# Side-chain preferences of a nanobody directed at a Zn-ribbon motif protein

A phenylalanine on a β-strand gave this site on the target, a Zn-ribbon motif protein, a flat hydrophobic surface among loops rich in polar and charged residues.

Target sequence: MKWKEMAKPNKKGPIKTIMIFCAKCRAPLYKYRKGGKGALVKCFVERIVEDHTNKQCECPNCQSTFARETLIRGTPAYKMIGGKVMAK

Starting nanobody: EVQLVESGGGLVQPGGSLTLSCAASGSIADADYTAWYRQAPGKKRELVAGIQRDGSKNYMDSVKGRFTISRDNAKNSVYLQMNSLRAEDTAVYYCAATYNYPSGLELYWGQGTLVTVSS

Predicted complex (target, then binder):
């Protein structure tokens, strides 16, 4: 519930858990609680359930940079780089 | 659903060797990525070694030169040869595989096998 207030999401939609993979090598990157059905353009740090990375925003297997650190209305997030990740 | 079953864990002295095996119920040749992870008590699960479909391998720095990942497609198995074992290698070791189906990528984990390195 806390993420709803910070991200100001719709109060009724279910949170779905998705897996995020490196597009280059297919290694898992995050298990993430996504609040909607839209494209994955950002990940709020507080919604990352499992973090399989060693260094922020880099694939632990092939070291591809897949995101950049940012703030969205003061909330820490990773802005995903187009074409660098796959989500399921 | 693919099932992954690890074996080969056990108690070994420092400097010793172990071979871990991961048997897949589905074709391991069809996996895009197969890897060994480990998790010590109170620590984050960490990638130890990975092997891609094309045979490219990656290792975490602390195991380079000591561990070797390999794959045998005919036996539907992935292996981790662990040499020069140290106390800090003590962990539960998990096999993981990513399969690319028409419906999307799927990640499977094994249940883990315990490796204890102790005098």
């Amino acid at each position: 519930m806390k993420w709803k207030e910070m991200a100001k999401p719709n109060k009724k939609g279910p949170i779905k858990t998705i897996m995020i993979f490196c597009a280059k090598c297919r290694a898992p990157l995050y298990k993430y609680r996504k609040g909607g059905k839209g494209a994955l353009v950002k990940c709020f740090v507080e919604r990352i359930v499992e973090d399989h990375t060693n260094k922020q925003c880099e694939c632990p297997n092939c070291q591809s940079t897949f995101a950049r650190e940012t703030l969205i209305r003061g909330t820490p997030a990773y802005k995903m780089i187009g074409g660098k990740v796959m989500a399921k | 659903e693919v099932q992954l079953v690890e074996s080969g864990g056990g108690l070994v002295q420092p400097g010793g060797s172990l071979t871990l095996s991961c048997a897949a119920s589905g074709s391991i040749a069809d996996a895009d990525y197969t890897a060994w992870y480990r998790q010590a008590p109170g620590k984050k699960r960490e990638l130890v070694a990975g092997i891609q479909r094309d045979g490219s391998k990656n290792y975490m720095d602390s195991v380079k030169g000591r561990f070797t990942i390999s794959r045998d497609n005919a036996k539907n198995s992935v292996y981790l040869q662990m040499n020069s074992l140290r106390a800090e290698d003590t962990a539960v070791y998990y096999c993981a595989a990513t399969y690319n189906y028409p419906s999307g990528l799927e990640l499977y984990w094994g249940q883990g096998t315990l490796v204890t390195v102790s005098s």

Residues are numbered sequentially along each chain, not by an antibody scheme. In the starting model, the binder's CDR3 met that phenylalanine, Phe21, while CDR1 lay against the target loop from Arg26 to Pro28, and CDR2 reached target Cys25 and Asn61. All structures and changes in binding described here were predicted, and none was measured. Each variant was compared with the parent sequence, meaning the best design up to that point.

## 1. G104E

The CDR3 substitution G104E was computed to be unfavorable. Gly104 had only grazed target Lys88, and the variant could not be placed reliably on the target. Although glutamate can pair with lysine, the loop may have depended on glycine's small size or backbone freedom.

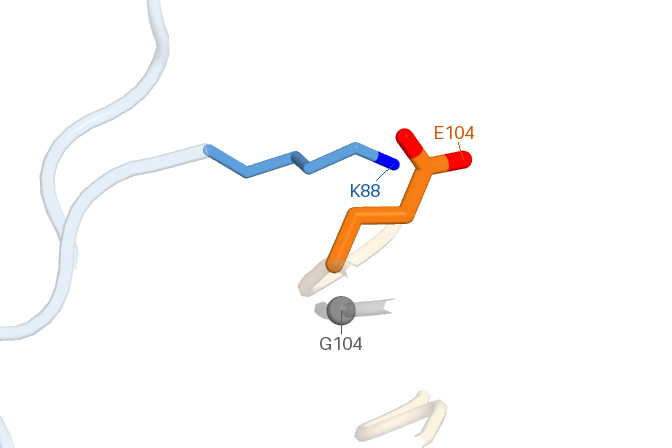
G104E laid onto the parent's pose near target Lys88, with the old side chain gray, the new one orange and the target blue. Here and below, any dashes link polar atoms that lie close in one sampled model; the text follows the consensus of the predictions, so the two can differ.

## 2. S103Y

S103Y, also in CDR3, was computed to be neutral and was not kept. The serine had made marginal contact with target Lys88, and the tyrosine found no lasting partner for its ring.

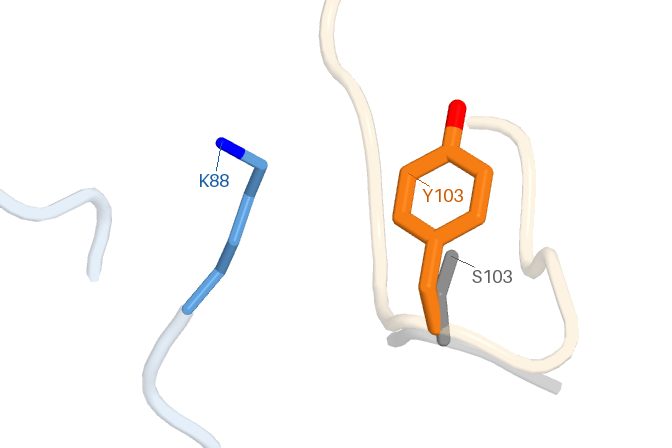
S103Y beside target Lys88.

## 3. D32S

In CDR1, D32S left predicted binding about the same, so the parent sequence stood. Serine still rested against target Arg26 but could not form the aspartate's salt bridge. Elsewhere, binder Asn58 gained a hydrogen bond to the backbone of target Pro60, and binder Lys44 lost its packing against target Asp51. The Arg26 salt bridge appeared dispensable.

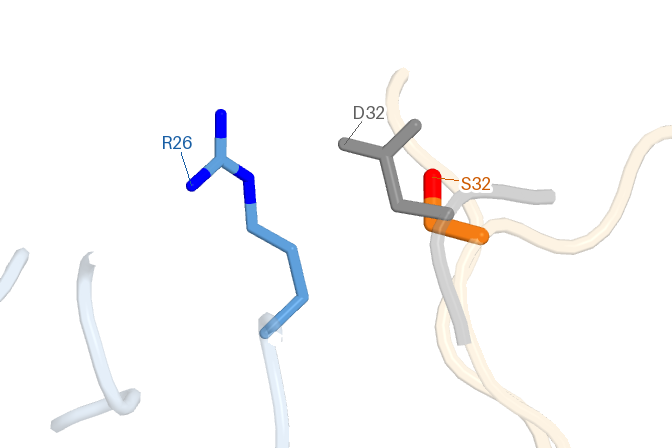
D32S next to target Arg26.

## 4. D32T and L105Y

Together, D32T and L105Y were computed to be strongly unfavorable. Asp32 had paired with target Arg26, and Leu105 in CDR3 had fitted against target Phe21, Arg26 and Met86. The variant gave no dependable binding geometry. Because position 32 had tolerated serine, crowding by the tyrosine seemed the likelier cause, although neither substitution was tested alone.

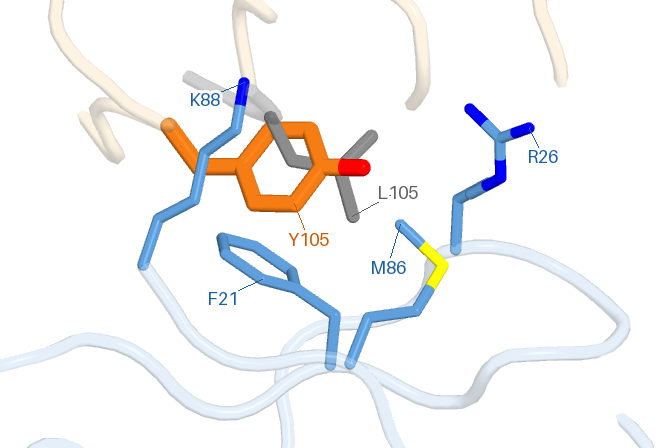
L105Y among target Phe21, Arg26, Met86 and Lys88.

## 5. G50Y

The prediction for G50Y in CDR2 was highly unfavorable. Gly50 had lain just within reach of target Asn61, and with tyrosine the binder's placement became uncertain. There was probably too little room for a ring.

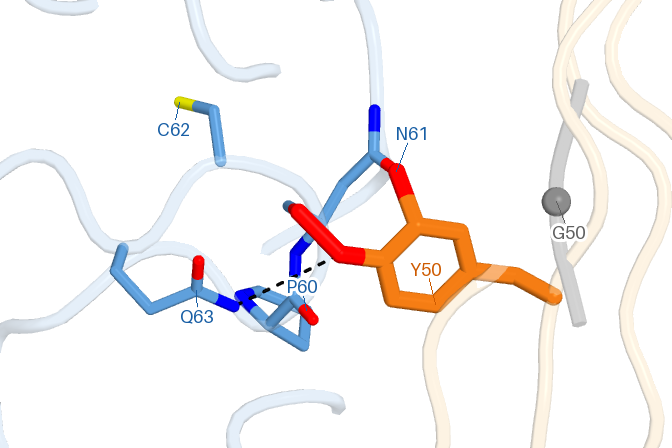
G50Y with target Pro60, Asn61, Cys62 and Gln63.

## 6. L105S

L105S was computed to be very unfavorable. The leucine had spanned target Phe21, Arg26 and Met86, whereas the serine variant yielded no convincing complex. A short polar side chain presumably could not cover the phenyl ring and methionine as leucine had.

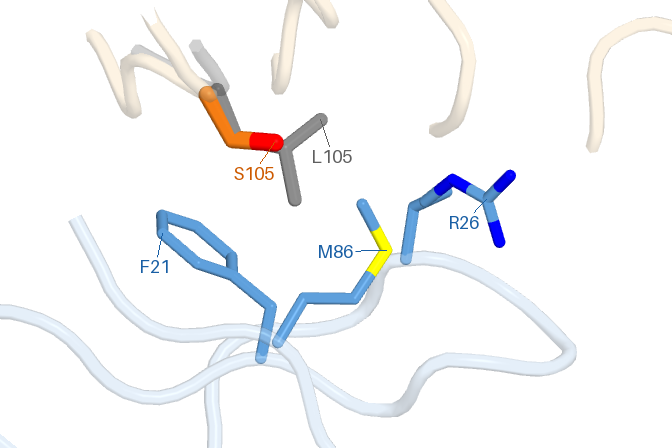
L105S overlaid on the parent's pose, with target Phe21, Arg26 and Met86.

## 7. Q52F

A large unfavorable change was computed for Q52F in CDR2. Gln52 had leaned against target Cys25, and the variant had no well-defined position on the target. A rigid ring may have fitted poorly where a flexible, polar side chain could adapt to the loop.

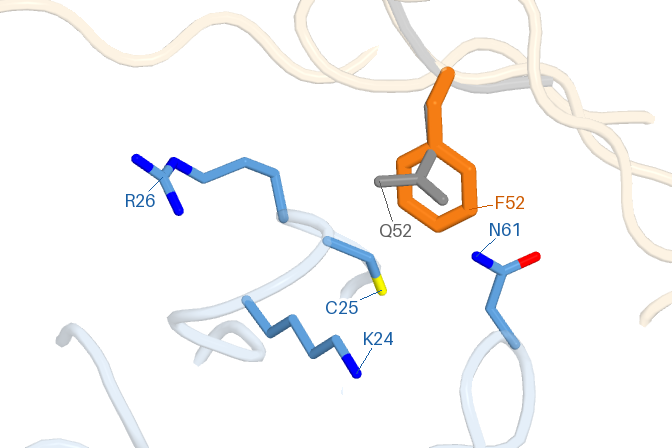
Q52F superimposed on the parent's pose near target Lys24, Cys25, Arg26 and Asn61.

## 8. D32K and Y33F

The CDR1 pair D32K and Y33F was computed to be neutral and was not carried forward. Lys32 kept contact with target Arg26 without the salt bridge, and Phe33 retained the tyrosine's packing against target Arg26, Ala27, Pro28 and Asn61. Unless opposing effects cancelled, neither the negative charge nor the hydroxyl mattered much.

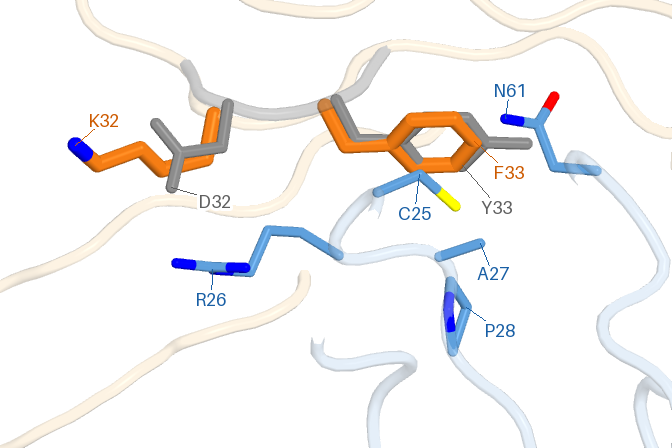
Y33F and D32K with target Cys25 to Pro28 and Asn61.

## 9. L107I

L107I in CDR3 proved strongly unfavorable in the calculation. Leu107 had contacted target Phe21 and Pro28, but the isoleucine variant could not be positioned with confidence. The two residues are isomers, so the result suggested a requirement for shape, with branching next to the backbone poorly tolerated.

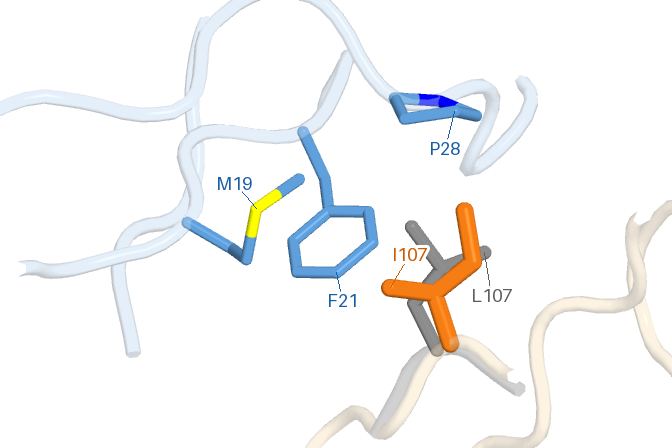
L107I near target Met19, Phe21 and Pro28.

## 10. Q52W

Q52W was computed to be highly unfavorable. No trustworthy arrangement replaced the glutamine's contact with target Cys25. Together with Q52F, this supported the inference that the position could not accommodate aromatic bulk.

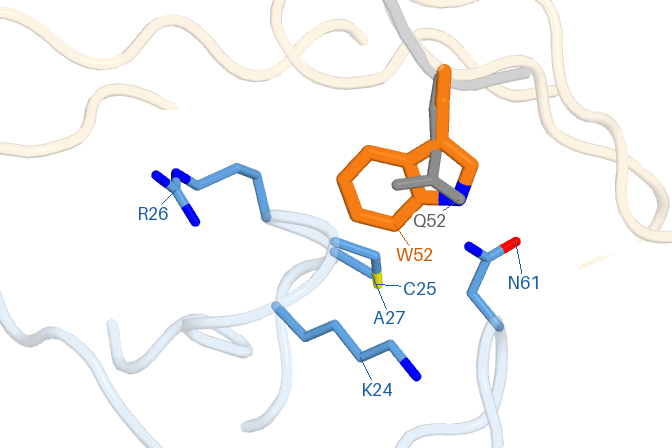
Q52W laid onto the parent's pose, with target Lys24 to Ala27 and Asn61.

## 11. T98S

For T98S in CDR3, the computed effect was large and unfavorable. Thr98 had touched target Phe21 and hydrogen-bonded to the backbone of target Arg26, and the variant's binding mode was unresolved. Serine keeps the hydroxyl but lacks the methyl group, which pointed to nonpolar packing as the important contribution.

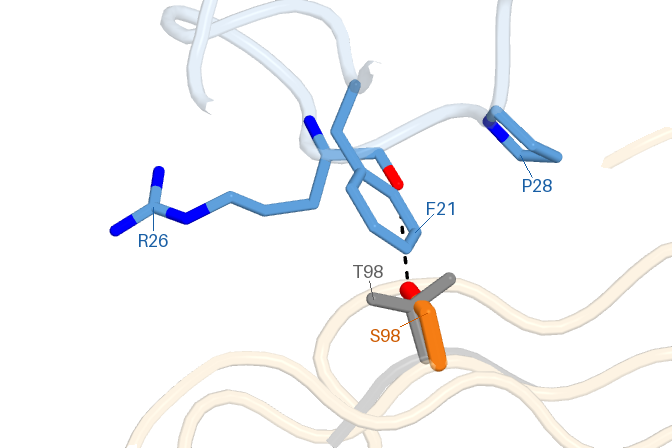
T98S beside target Phe21, Arg26 and Pro28.

## 12. G50R

G50R was predicted to be very unfavorable. Glycine had only brushed target Asn61, and arginine left the complex poorly defined. A charged side chain and an aromatic one had now fared alike, implicating size.

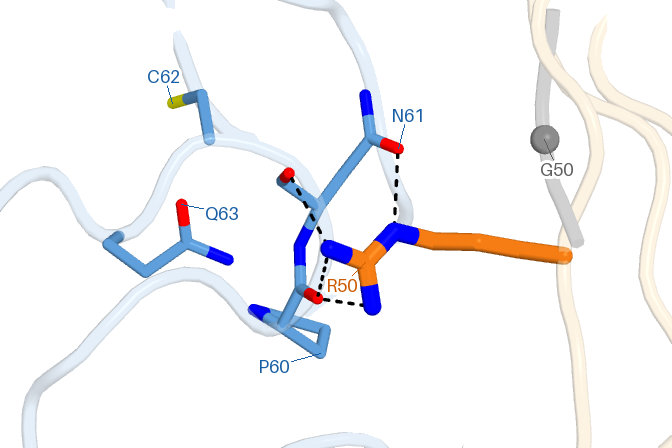
G50R near the target segment from Pro60 to Gln63.

## 13. T98Y

T98Y was computed to be strongly unfavorable. The threonine had fitted against target Phe21 and the Arg26 backbone, while the tyrosine variant found no reliable fit. Given the serine result, this space seemed to need filling within narrow limits.

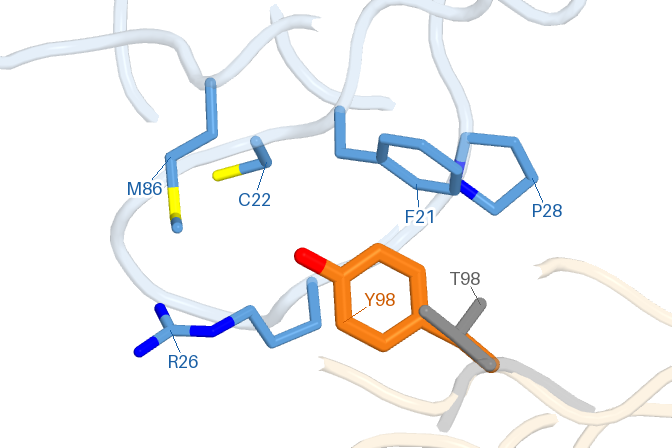
T98Y overlaid on the parent's pose among target Phe21, Cys22, Arg26, Pro28 and Met86.

## 14. Y33W

Y33W was computed to be favorable and entered the parent sequence. Tryptophan preserved the tyrosine's contacts with target Arg26, Ala27, Pro28 and Asn61 and added a hydrogen bond to Asn61. Meanwhile, binder Asn58 lost its hydrogen bond to the backbone of that same residue. The indole may have suited the site by combining a broader surface across both target loops with a well-placed hydrogen-bond donor.

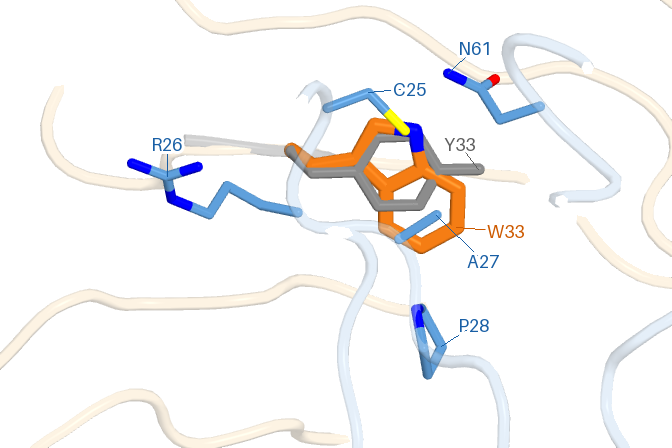
Y33W with target Cys25 to Pro28 and Asn61.

## 15. N58Q

In CDR2, N58Q gave an unfavorable prediction and was set aside. Both amides packed against target Asn61, so the contacts did not explain the cost of the longer side chain.

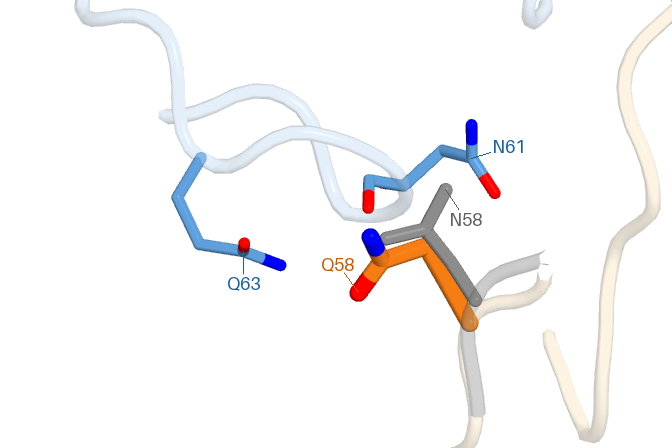
N58Q beside target Asn61 and Gln63.

## 16. T98V and Y101F

The CDR3 substitutions T98V and Y101F were jointly computed to be favorable, and both were retained. Val98 kept the contact with target Phe21 while giving up threonine's hydrogen bond to the target Arg26 backbone. Neither tyrosine nor phenylalanine at position 101 engaged the target consistently. Valine resembles threonine in shape but is wholly nonpolar, which plausibly suited the phenyl ring, although the gain could not be assigned to either substitution.

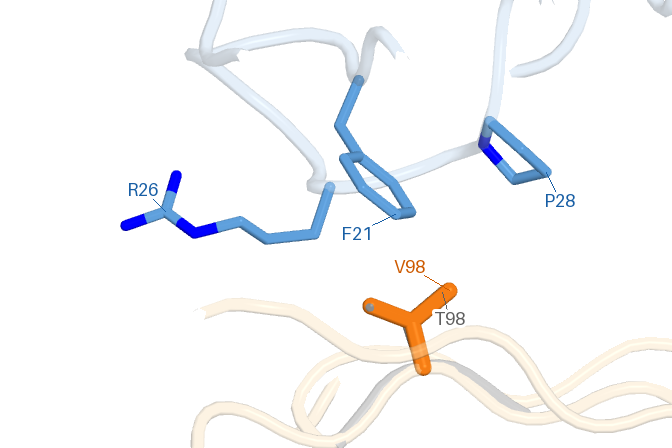
T98V with target Phe21, Arg26 and Pro28.

## 17. K57A

A favorable change was computed for K57A in CDR2, and the variant became the parent sequence. Neither lysine nor alanine made persistent contact with the target, and binder Trp33 ceased to pack against target Arg26. These contacts did not account for the improvement.

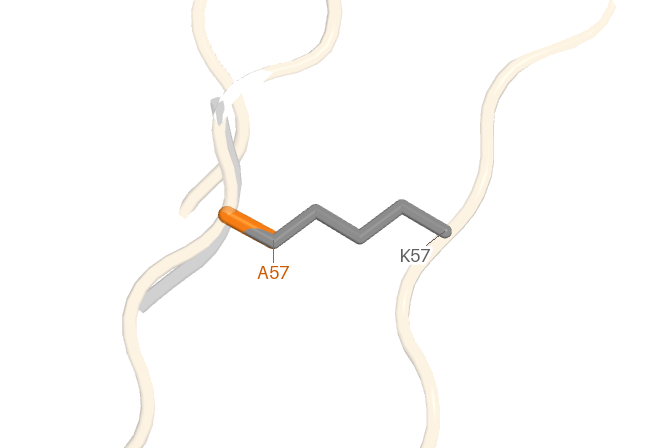
K57A, with no target residue near enough to be drawn.

## The resulting design and the preferences of the site

The best design carried Y33W, K57A, T98V and Y101F. Its predicted binding was far more favorable than that of the starting nanobody, and its interface was modelled with confidence.

Final sequence: EVQLVESGGGLVQPGGSLTLSCAASGSIADADWTAWYRQAPGKKRELVAGIQRDGSANYMDSVKGRFTISRDNAKNSVYLQMNSLRAEDTAVYYCAAVYNFPSGLELYWGQGTLVTVSS

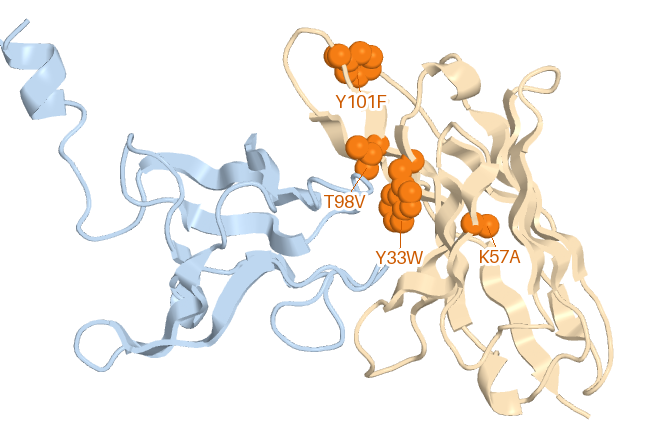
The final complex, with the target pale blue, the binder pale orange and the side chains that differ from the start as orange spheres.

Several unchanged binder residues completed the modelled interface. In the framework, Lys44 formed a salt bridge with target Asp51 and hydrogen bonds to the target backbone at Asp51 and Thr53, Leu47 lay against target Pro60 and Asn61, and Trp109 met target His52. Glu106 in CDR3 paired with target Lys88. None was varied, so their importance remained untested.

Above all, the predictions favored closely fitted aliphatic side chains around target Phe21: leucine at binder positions 105 and 107, and a small branched residue at 98, best represented by valine in combination with Phe101. They also favored tryptophan at 33, spanning target Pro28 and Asn61, along with glutamine at 52, alanine at 57 and asparagine at 58. Binder positions 32 and 103 tolerated change without benefit. The substitutions to avoid were large side chains in place of Gly50, glutamate in place of Gly104, aromatic rings at 52 or 98, and any that shrank or reshaped the cluster around target Phe21.